# Reshaping a nanobody against a Bacteroidota thioesterase

A glutamate jutted from a helix of our target, a thioesterase from Bacteroidota, and a loop of the starting nanobody lay against it. Every structure and binding outcome that follows was computed, not measured.

The target, possibly a single domain of the enzyme: MFTSETTLEVRYYETDLMGIVHHSNYIRYFETARSKALKELGLPINKIEESGIMMPVIHVECDYKIPVKMGEEIKIISTIKELPKVKIRIDSCIFNDKNERVASGSVTLGFIHSDSRKPTRAPEYVVDAFKPFFETI

The starting nanobody: QVQLQESGGGLVQAGGSLRLSCAASGSVLSDALVTWYRQAPGKQREWVATMTSSGVKKYASSVEGRFTLSRDNAKNTVYLQMNSLKPEDTAVYYCNLRRYLKSYWGQGTQVTVSS

The predicted pose of the binder on its target:
């Protein structure tokens, strides 16, 4: 499987009137982590789009366990457990500086042709970038 | 276009060490996935080790604990340190670089481990 780590500090505008991260910003944290993970694999999203492929989000889940406040550092562990075929599912866990799981979730993305908007499979260059992480031991 | 050159192969006795180099043209390692493969005569090419652009490393179980990836960004070079070499490690070793959706291969370097 493939695993990527992203660390960020929670900013003031990400919090709500209760003084904790508004639930919607966890989806944005997942996206920040996903963008870094793809870049690490040589697959920056802007280059995928230039090649004529878009990756729309088709499903999001998030479970909230422990509130997070402005100024806290969080660690996002993103895991891809299956070689992409027609979709890519990314599981994420978020930890605070005490190493407690504060949130978890998943994002599923499809692949479509930019010009026709028709569904397609994961491009060969995507599959090939992931293959080393799914080689049989 | 990225050009890769492997070097550091050769003949070594079992238990010995070699360091392979994969030198890339230009400053590309910060954006690249680098993978070592090997191919013995009459066998399929086999994955050996991978390093992400952020420096995350993964090894095949057959080489874990014996082989180590590193990089020198100033020289645009990735290294594969091979220790405790076995006759089974005899192969042509290939470096692959993936950057901006494209894949680049070197020509390979021969490693021969005698008993």
């Amino acid at each position: 499987m493939f695993t990527s780590e992203t660390t960020l500090e929670v900013r003031y505008y990400e919090t709500d009137l209760m003084g904790i991260v508004h639930h919607s910003n966890y989806i944005r944290y997942f996206e920040t982590a996903r963008s870094k993970a793809l870049k690490e694999l040589g697959l920056p999203i802007n280059k995928i789009e230039e090649s004529g492929i878009m990756m729309p989000v088709i499903h999001v889940e998030c479970d909230y366990k422990i509130p997070v406040k402005m100024g806290e550092e969080i660690k996002i562990i993103s895991t891809i457990k299956e070689l992409p075929k027609v979709k890519i599912r990314i599981d994420s866990c978020i930890f605070n500086d005490k190493n407690e799981r504060v949130a978890s979730g998943s994002v599923t993305l499809g692949f479509i042709h930019s010009d026709s908007r028709k569904p397609t499979r994961a491009p060969e260059y995507v599959v090939d970038a992931f293959k080393p992480f799914f080689e049989t031991i | 276009q990225v050009q890769l050159q492997e070097s550091g192969g050769g003949l070594v006795q079992a238990g010995g060490s070699l360091r392979l180099s994969c030198a890339a043209s230009g400053s590309v390692l910060s954006d690249a996935l680098v993978t070592w493969y090997r191919q013995a005569p009459g066998k399929q090419r086999e994955w050996v080790a991978t390093m992400t652009s952020s420096g995350v490393k993964k090894y095949a179980s057959s080489v874990e604990g014996r082989f180590t990836l590193s990089r020198d960004n100033a020289k645009n070079t990735v290294y594969l340190q091979m220790n405790s070499l076995k006759p089974e490690d005899t192969a042509v070793y290939y470096c692959n670089l993936r950057r901006y959706l494209k894949s680049y291969w070197g020509q390979g370097t021969q490693v021969t481990v005698s008993s």

Numbering runs sequentially along each chain rather than by an antibody scheme. Initially, the binder's CDR2 met that glutamate, Glu40, while CDR3 ran along the target's loop around Gly42. Leu33 in CDR1 covered the target's Leu41, Ala129 and Phe133. Each step changed the current lead, at first the starting design, and was compared with it.

## 1. Ser53Arg

Ser53Arg was predicted to destabilize the complex severely. The serine in CDR2 had made a backbone-to-backbone hydrogen bond with the target's Glu40, whereas the variant could not be placed reliably. Arginine might seem a natural partner for glutamate, but this close approach probably left little room for it. The starting design stayed.

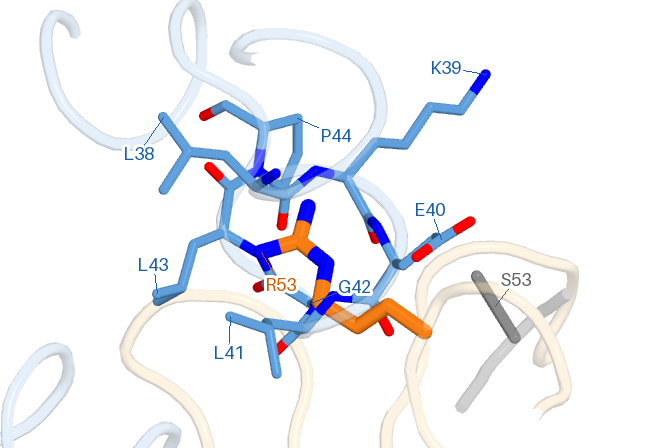
Ser53Arg laid onto the earlier pose near target Lys39 to Gly42, with the old side chain gray, the new one orange and target residues blue. Dashes in these pictures mark polar contacts in a single prediction; some don't hold up in repeat predictions, and the text doesn't count them.

## 2. Ser54His

Ser54His was disfavored by the calculation and dropped. Serine had hydrogen-bonded to the target's Glu40; histidine touched it without that bond, and the binder's Trp47 lost contact with the target's Glu135. A short hydroxyl side chain apparently suited the carboxylate better than a ring did.

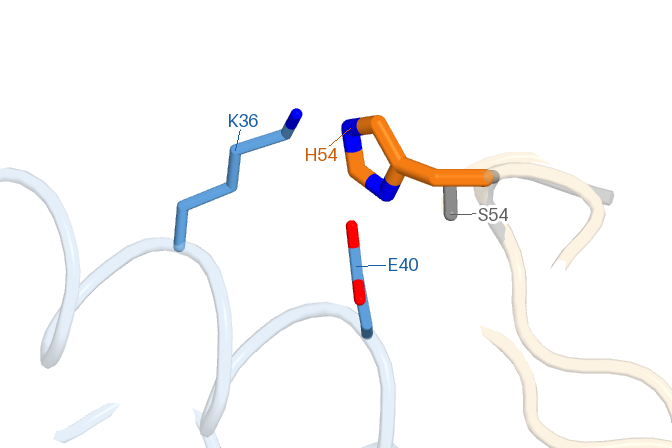
Ser54His with target Lys36 and Glu40.

## 3. Arg99Lys

Arg99Lys was expected to give a weaker binder and was not kept. Both residues only grazed the target's Gly42, so the local contacts explained little. Elsewhere, the binder's Ser53 lost its backbone bond to target Glu40, and its Arg98 lost touch with target Asp128, suggesting an indirect effect on how the loops sat.

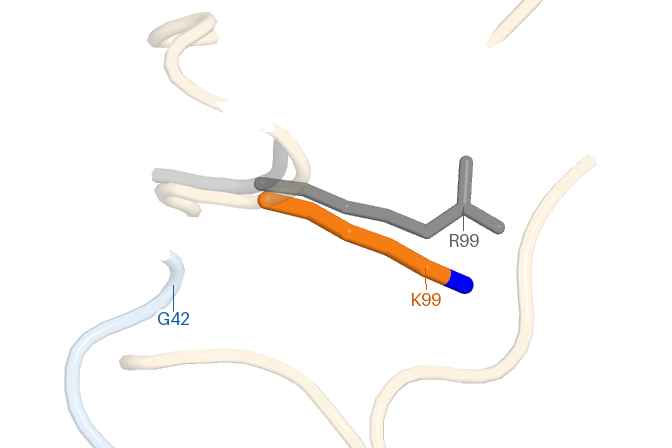
Arg99Lys beside target Gly42.

## 4. Thr52Lys

Thr52Lys was predicted to stabilize the complex and became the current lead. Threonine had simply rested against the target's Glu40. Lysine formed a salt bridge with it, reached the target's Phe2 and Phe133, and hydrogen-bonded to the target backbone at Thr3. Its length and positive charge plausibly helped in this setting.

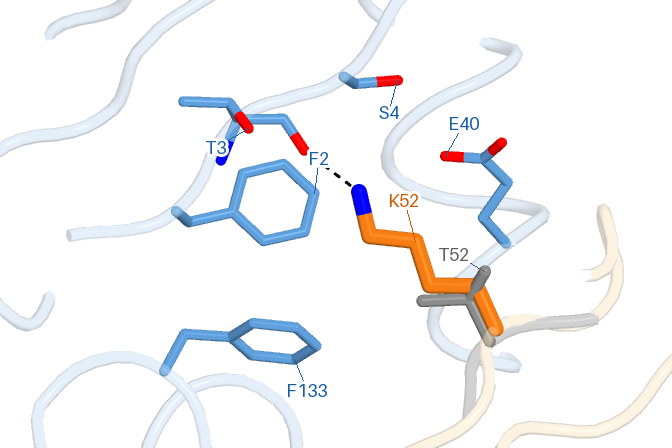
Thr52Lys with target Phe2, Thr3, Glu40 and Phe133.

## 5. Lys58Met + Leu101Val

Lys58Met + Leu101Val was computed to be highly unfavorable, and neither change was retained. Lys58 had touched the target's Phe133 and hydrogen-bonded to its backbone. Leu101 had bonded to the backbone of target Gly42 while nestling among Leu43, Lys47, Ile48 and Tyr125. The variant had no dependable pose. Methionine lacks lysine's amine and valine is shorter than leucine, so either change could have been responsible.

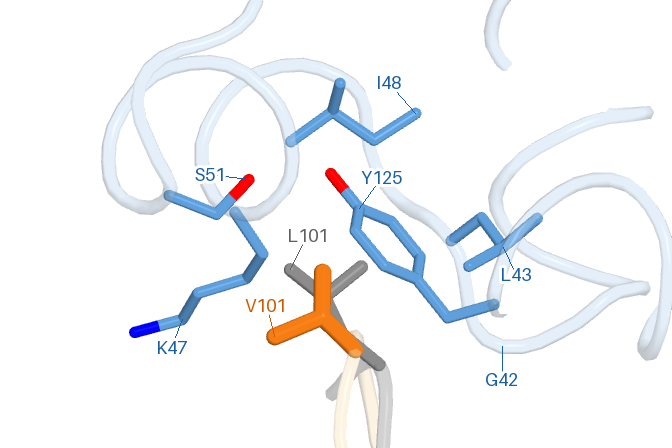
Leu101Val with target Leu43, Lys47, Ile48 and Tyr125.

## 6. Arg98Thr

With Arg98Thr, we had what was expected to be a much weaker binder. Arginine in CDR3 had lain against the target's Asp128 and Ala129 and hydrogen-bonded to the backbone of Tyr125. Threonine only brushed the target's Leu41 and Gly42. It probably lacked the reach, or the charge, to engage the helix carrying Asp128. Arginine stayed.

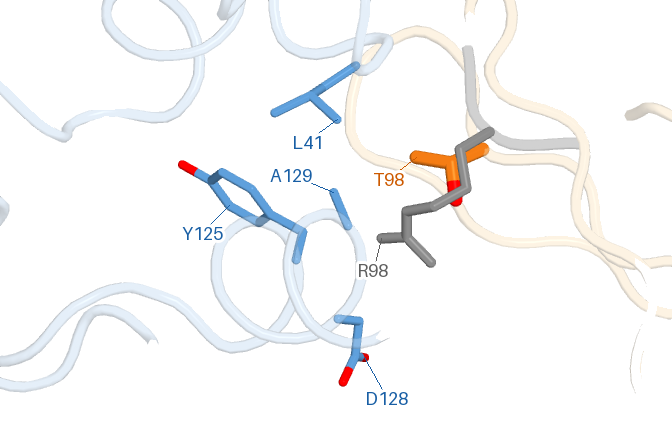
Arg98Thr with target Leu41, Tyr125, Asp128 and Ala129.

## 7. Ser53Gly

The calculation strongly disfavored Ser53Gly, so it was discarded. The backbone bond to the target's Glu40 gave way to a glancing contact, and a new salt bridge from binder Arg98 to target Asp128 did not compensate. Smallness alone was evidently insufficient; serine may have held the loop in a shape that flexible glycine could not maintain.

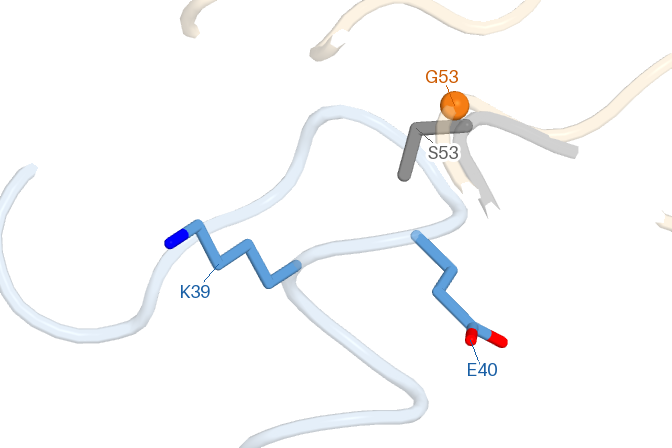
Ser53Gly beside target Lys39 and Glu40.

## 8. Lys52Ser + Leu101Gly

Lys52Ser + Leu101Gly was computed to be unfavorable, leaving the current lead intact. The nanobody adopted a different pose. Ser52 lost lysine's contacts and merely skimmed the target's Leu41 and Gly42. Gly101 left leucine's hydrophobic niche, its backbone bonding to the target's Asp128 instead. With both side chains shortened and the binder repositioned, the cost could not be divided between them.

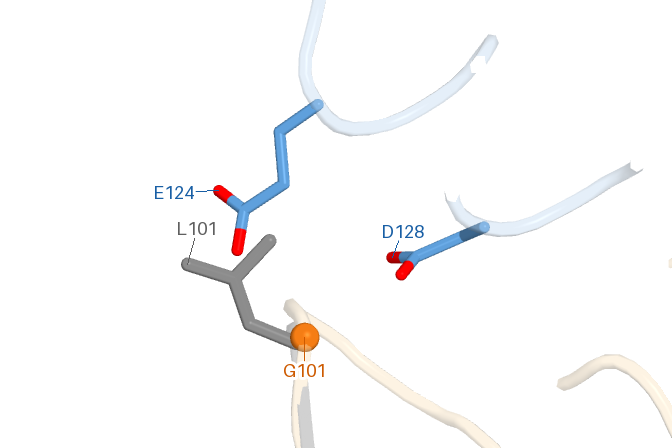
Leu101Gly near target Glu124 and Asp128, with the old binder laid onto the new pose.

## 9. Leu33Ala

Leu33Ala was favored by the calculation and joined Lys52 in the current lead. Alanine kept leucine's contact with the target's Leu41 but gave up Phe133. The binder's Ser53 now pressed against target Glu40, and its Arg98 against target Leu43. Meanwhile, Lys52 lost its salt bridge and its contact with target Phe133, and Arg98 lost its bond to target Tyr125. Less bulk may have let the neighboring loops settle more comfortably, outweighing those losses.

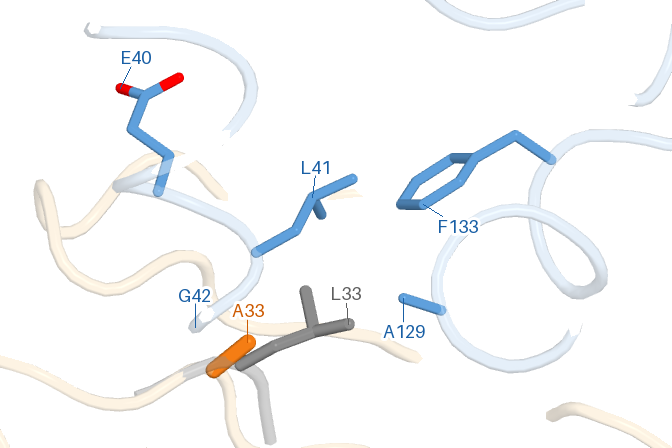
Leu33Ala with target Leu41, Ala129 and Phe133.

## 10. Leu101Tyr

Leu101Tyr was predicted to destabilize the complex greatly and was set aside. Leucine had fitted among the target's Leu43, Lys47, Ile48 and Tyr125, but with tyrosine no trustworthy binding position emerged. The niche probably preferred a medium-sized aliphatic group to a large ring with a polar tip. That reading also fitted the valine and glycine variants, although each carried a second change.

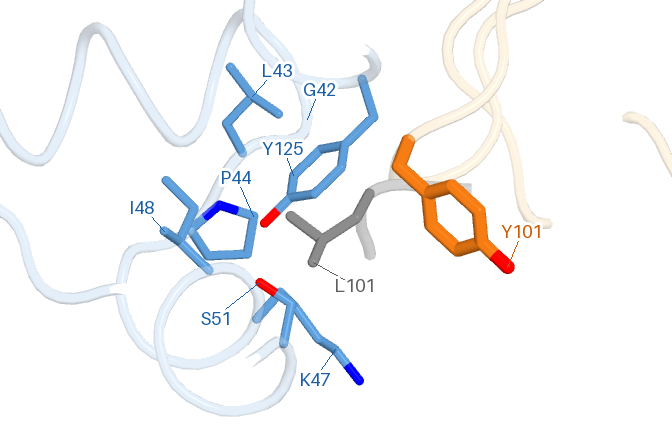
Leu101Tyr with target Leu43, Lys47, Ile48 and Tyr125.

## 11. Tyr100Asn

Tyr100Asn was expected to make a far weaker binder, so tyrosine remained. It had lain against the target's Pro44 and Lys47, with a backbone bond to Gly42. Asparagine made no lasting contact, the pose shifted, and the binder's Arg98 came away from target Leu43. Losing the ring, with nothing to replace its hold, may have loosened CDR3.

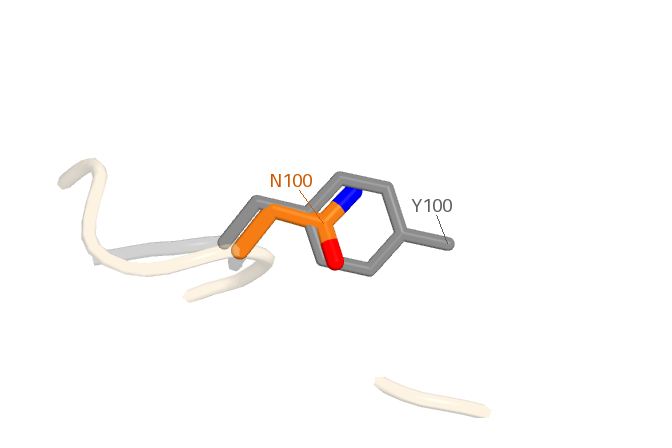
Tyr100Asn with the old binder laid onto the new pose and no target residue near enough to draw.

## 12. Ser30Thr + Arg98Leu

Ser30Thr + Arg98Leu was heavily disfavored by the calculation and went no further. Binder position 30 had no persistent target contact with either residue. At position 98, leucine kept the target's Ala129 but lost Leu43. Given step 6, removing the long, charged arginine was the likelier cause, though a contribution from Thr30 could not be excluded.

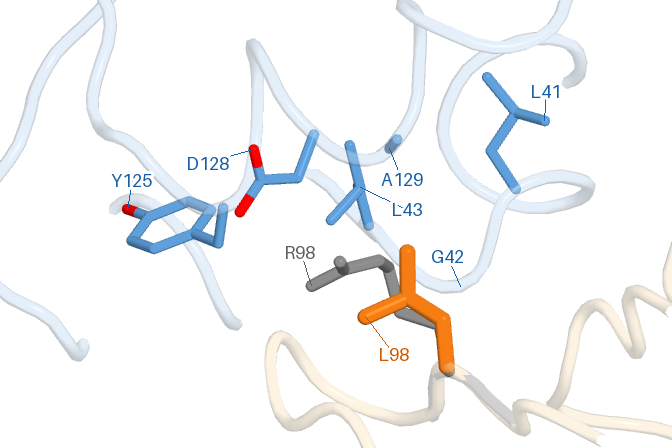
Arg98Leu with target Leu43, Tyr125, Asp128 and Ala129.

## 13. Ser53Asp

Ser53Asp was computed to be very unfavorable and was abandoned. Serine had been resting against the target's Glu40, backbone bonded to backbone; with aspartate, the nanobody's placement became uncertain. Repulsion between carboxylates was plausible, but arginine and glycine had also fared badly here. Together they suggested a need for serine's particular combination of small size, polarity and backbone shape.

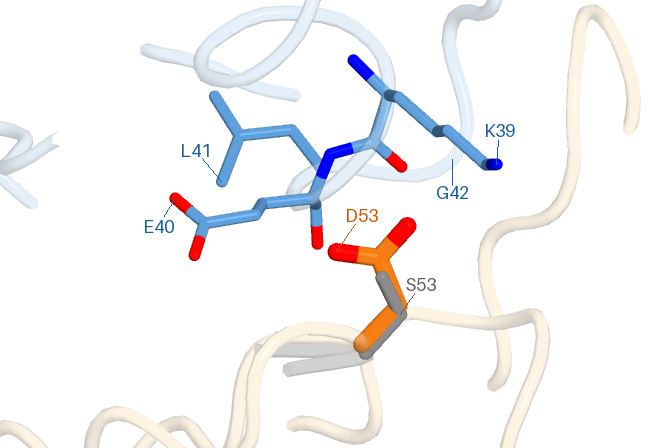
Ser53Asp laid onto the earlier pose near target Lys39, Glu40, Leu41 and Gly42.

## 14. Ser54Asp

For Ser54Asp, the calculation predicted a sharply destabilized complex, and serine was retained. Its hydroxyl could donate a hydrogen bond to the target's Glu40, whereas aspartate offered a like charge, and the variant yielded no convincing pose. Histidine had lost the bond without adding negative charge, which may explain its milder penalty.

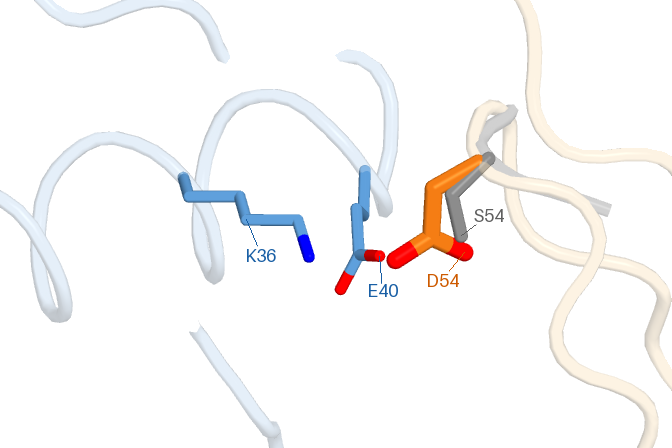
Ser54Asp laid onto the earlier pose near target Lys36 and Glu40.

## 15. Lys52Thr + Tyr100Asp

Lys52Thr + Tyr100Asp was expected to give a stronger binder, and both changes were kept. The restored Thr52 gave up lysine's bond to the target's Thr3 but hydrogen-bonded to Glu40. Asp100 lost the target's Pro44 while preserving the backbone bond to Gly42 and the contact with Lys47. The binder's Ser53 gained hydrogen bonds to target Glu40 and the Lys39 backbone. Binder Trp47 reached target Phe133, while Ser54 lay less closely against Glu40.

Aspartate's charge may have suited the target's Lys47 where neutral asparagine had not, although no salt bridge appeared. Threonine may have become more useful once Ala33 was present. Neither change was tested alone on this background, so the credit belonged to the pair.

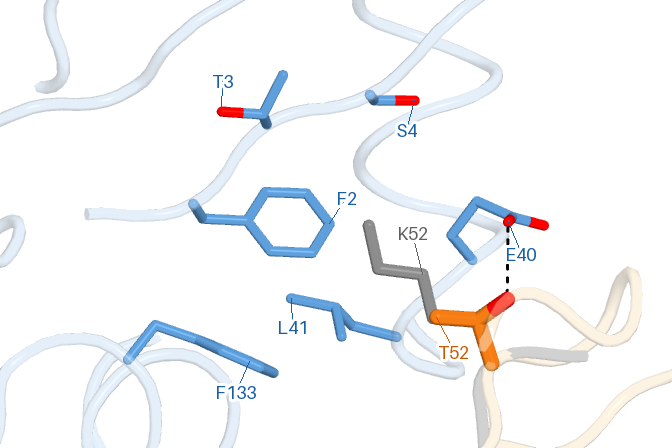
Lys52Thr with target Phe2, Thr3, Glu40 and Phe133.

## What this target wanted from a binder

The best design came from step 15: QVQLQESGGGLVQAGGSLRLSCAASGSVLSDAAVTWYRQAPGKQREWVATMTSSGVKKYASSVEGRFTLSRDNAKNTVYLQMNSLKPEDTAVYYCNLRRDLKSYWGQGTQVTVSS

It differed from the start only by Leu33Ala + Tyr100Asp, was confidently placed on the target, and was expected to be a much stronger binder.

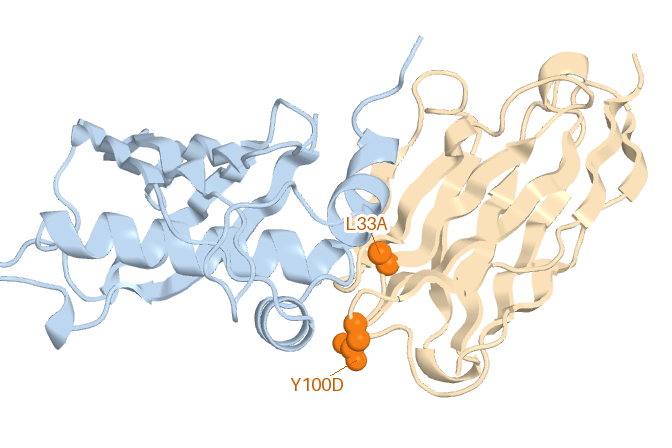
The final complex, with the target pale blue, the binder pale orange and side chains that differ from the start as orange spheres.

The predictions favored small hydroxyl side chains around the target's Glu40, with the binder's Thr52, Ser53 and Ser54 all hydrogen-bonding to it. The serines were intolerant of every replacement tried, while position 52 accepted lysine or threonine depending on its surroundings.

In CDR3, they favored backbone bonds from binder positions 100 and 101 to the target's Gly42, with leucine at 101 filling the niche among target Leu43, Lys47, Ile48 and Tyr125. Position 100 accommodated tyrosine, or aspartate alongside Thr52, against the target's Lys47. Arginine was preferred at 98, spanning target Leu43 and Ala129, and also at 99, despite little direct contact.

Between the loops, a small alanine at binder position 33 suited the target's Leu41, while the binder's Trp47, Thr50 and Lys58 surrounded target Phe133, though none of those three was tested alone.

The predictions argued against acids or bulky groups at binder positions 53 and 54, glycine at 53, shorter uncharged residues at 98, asparagine at 100 and tyrosine at 101. Throughout, they seemed to favor a comfortable fit of CDR2 and CDR3 together over any single salt bridge.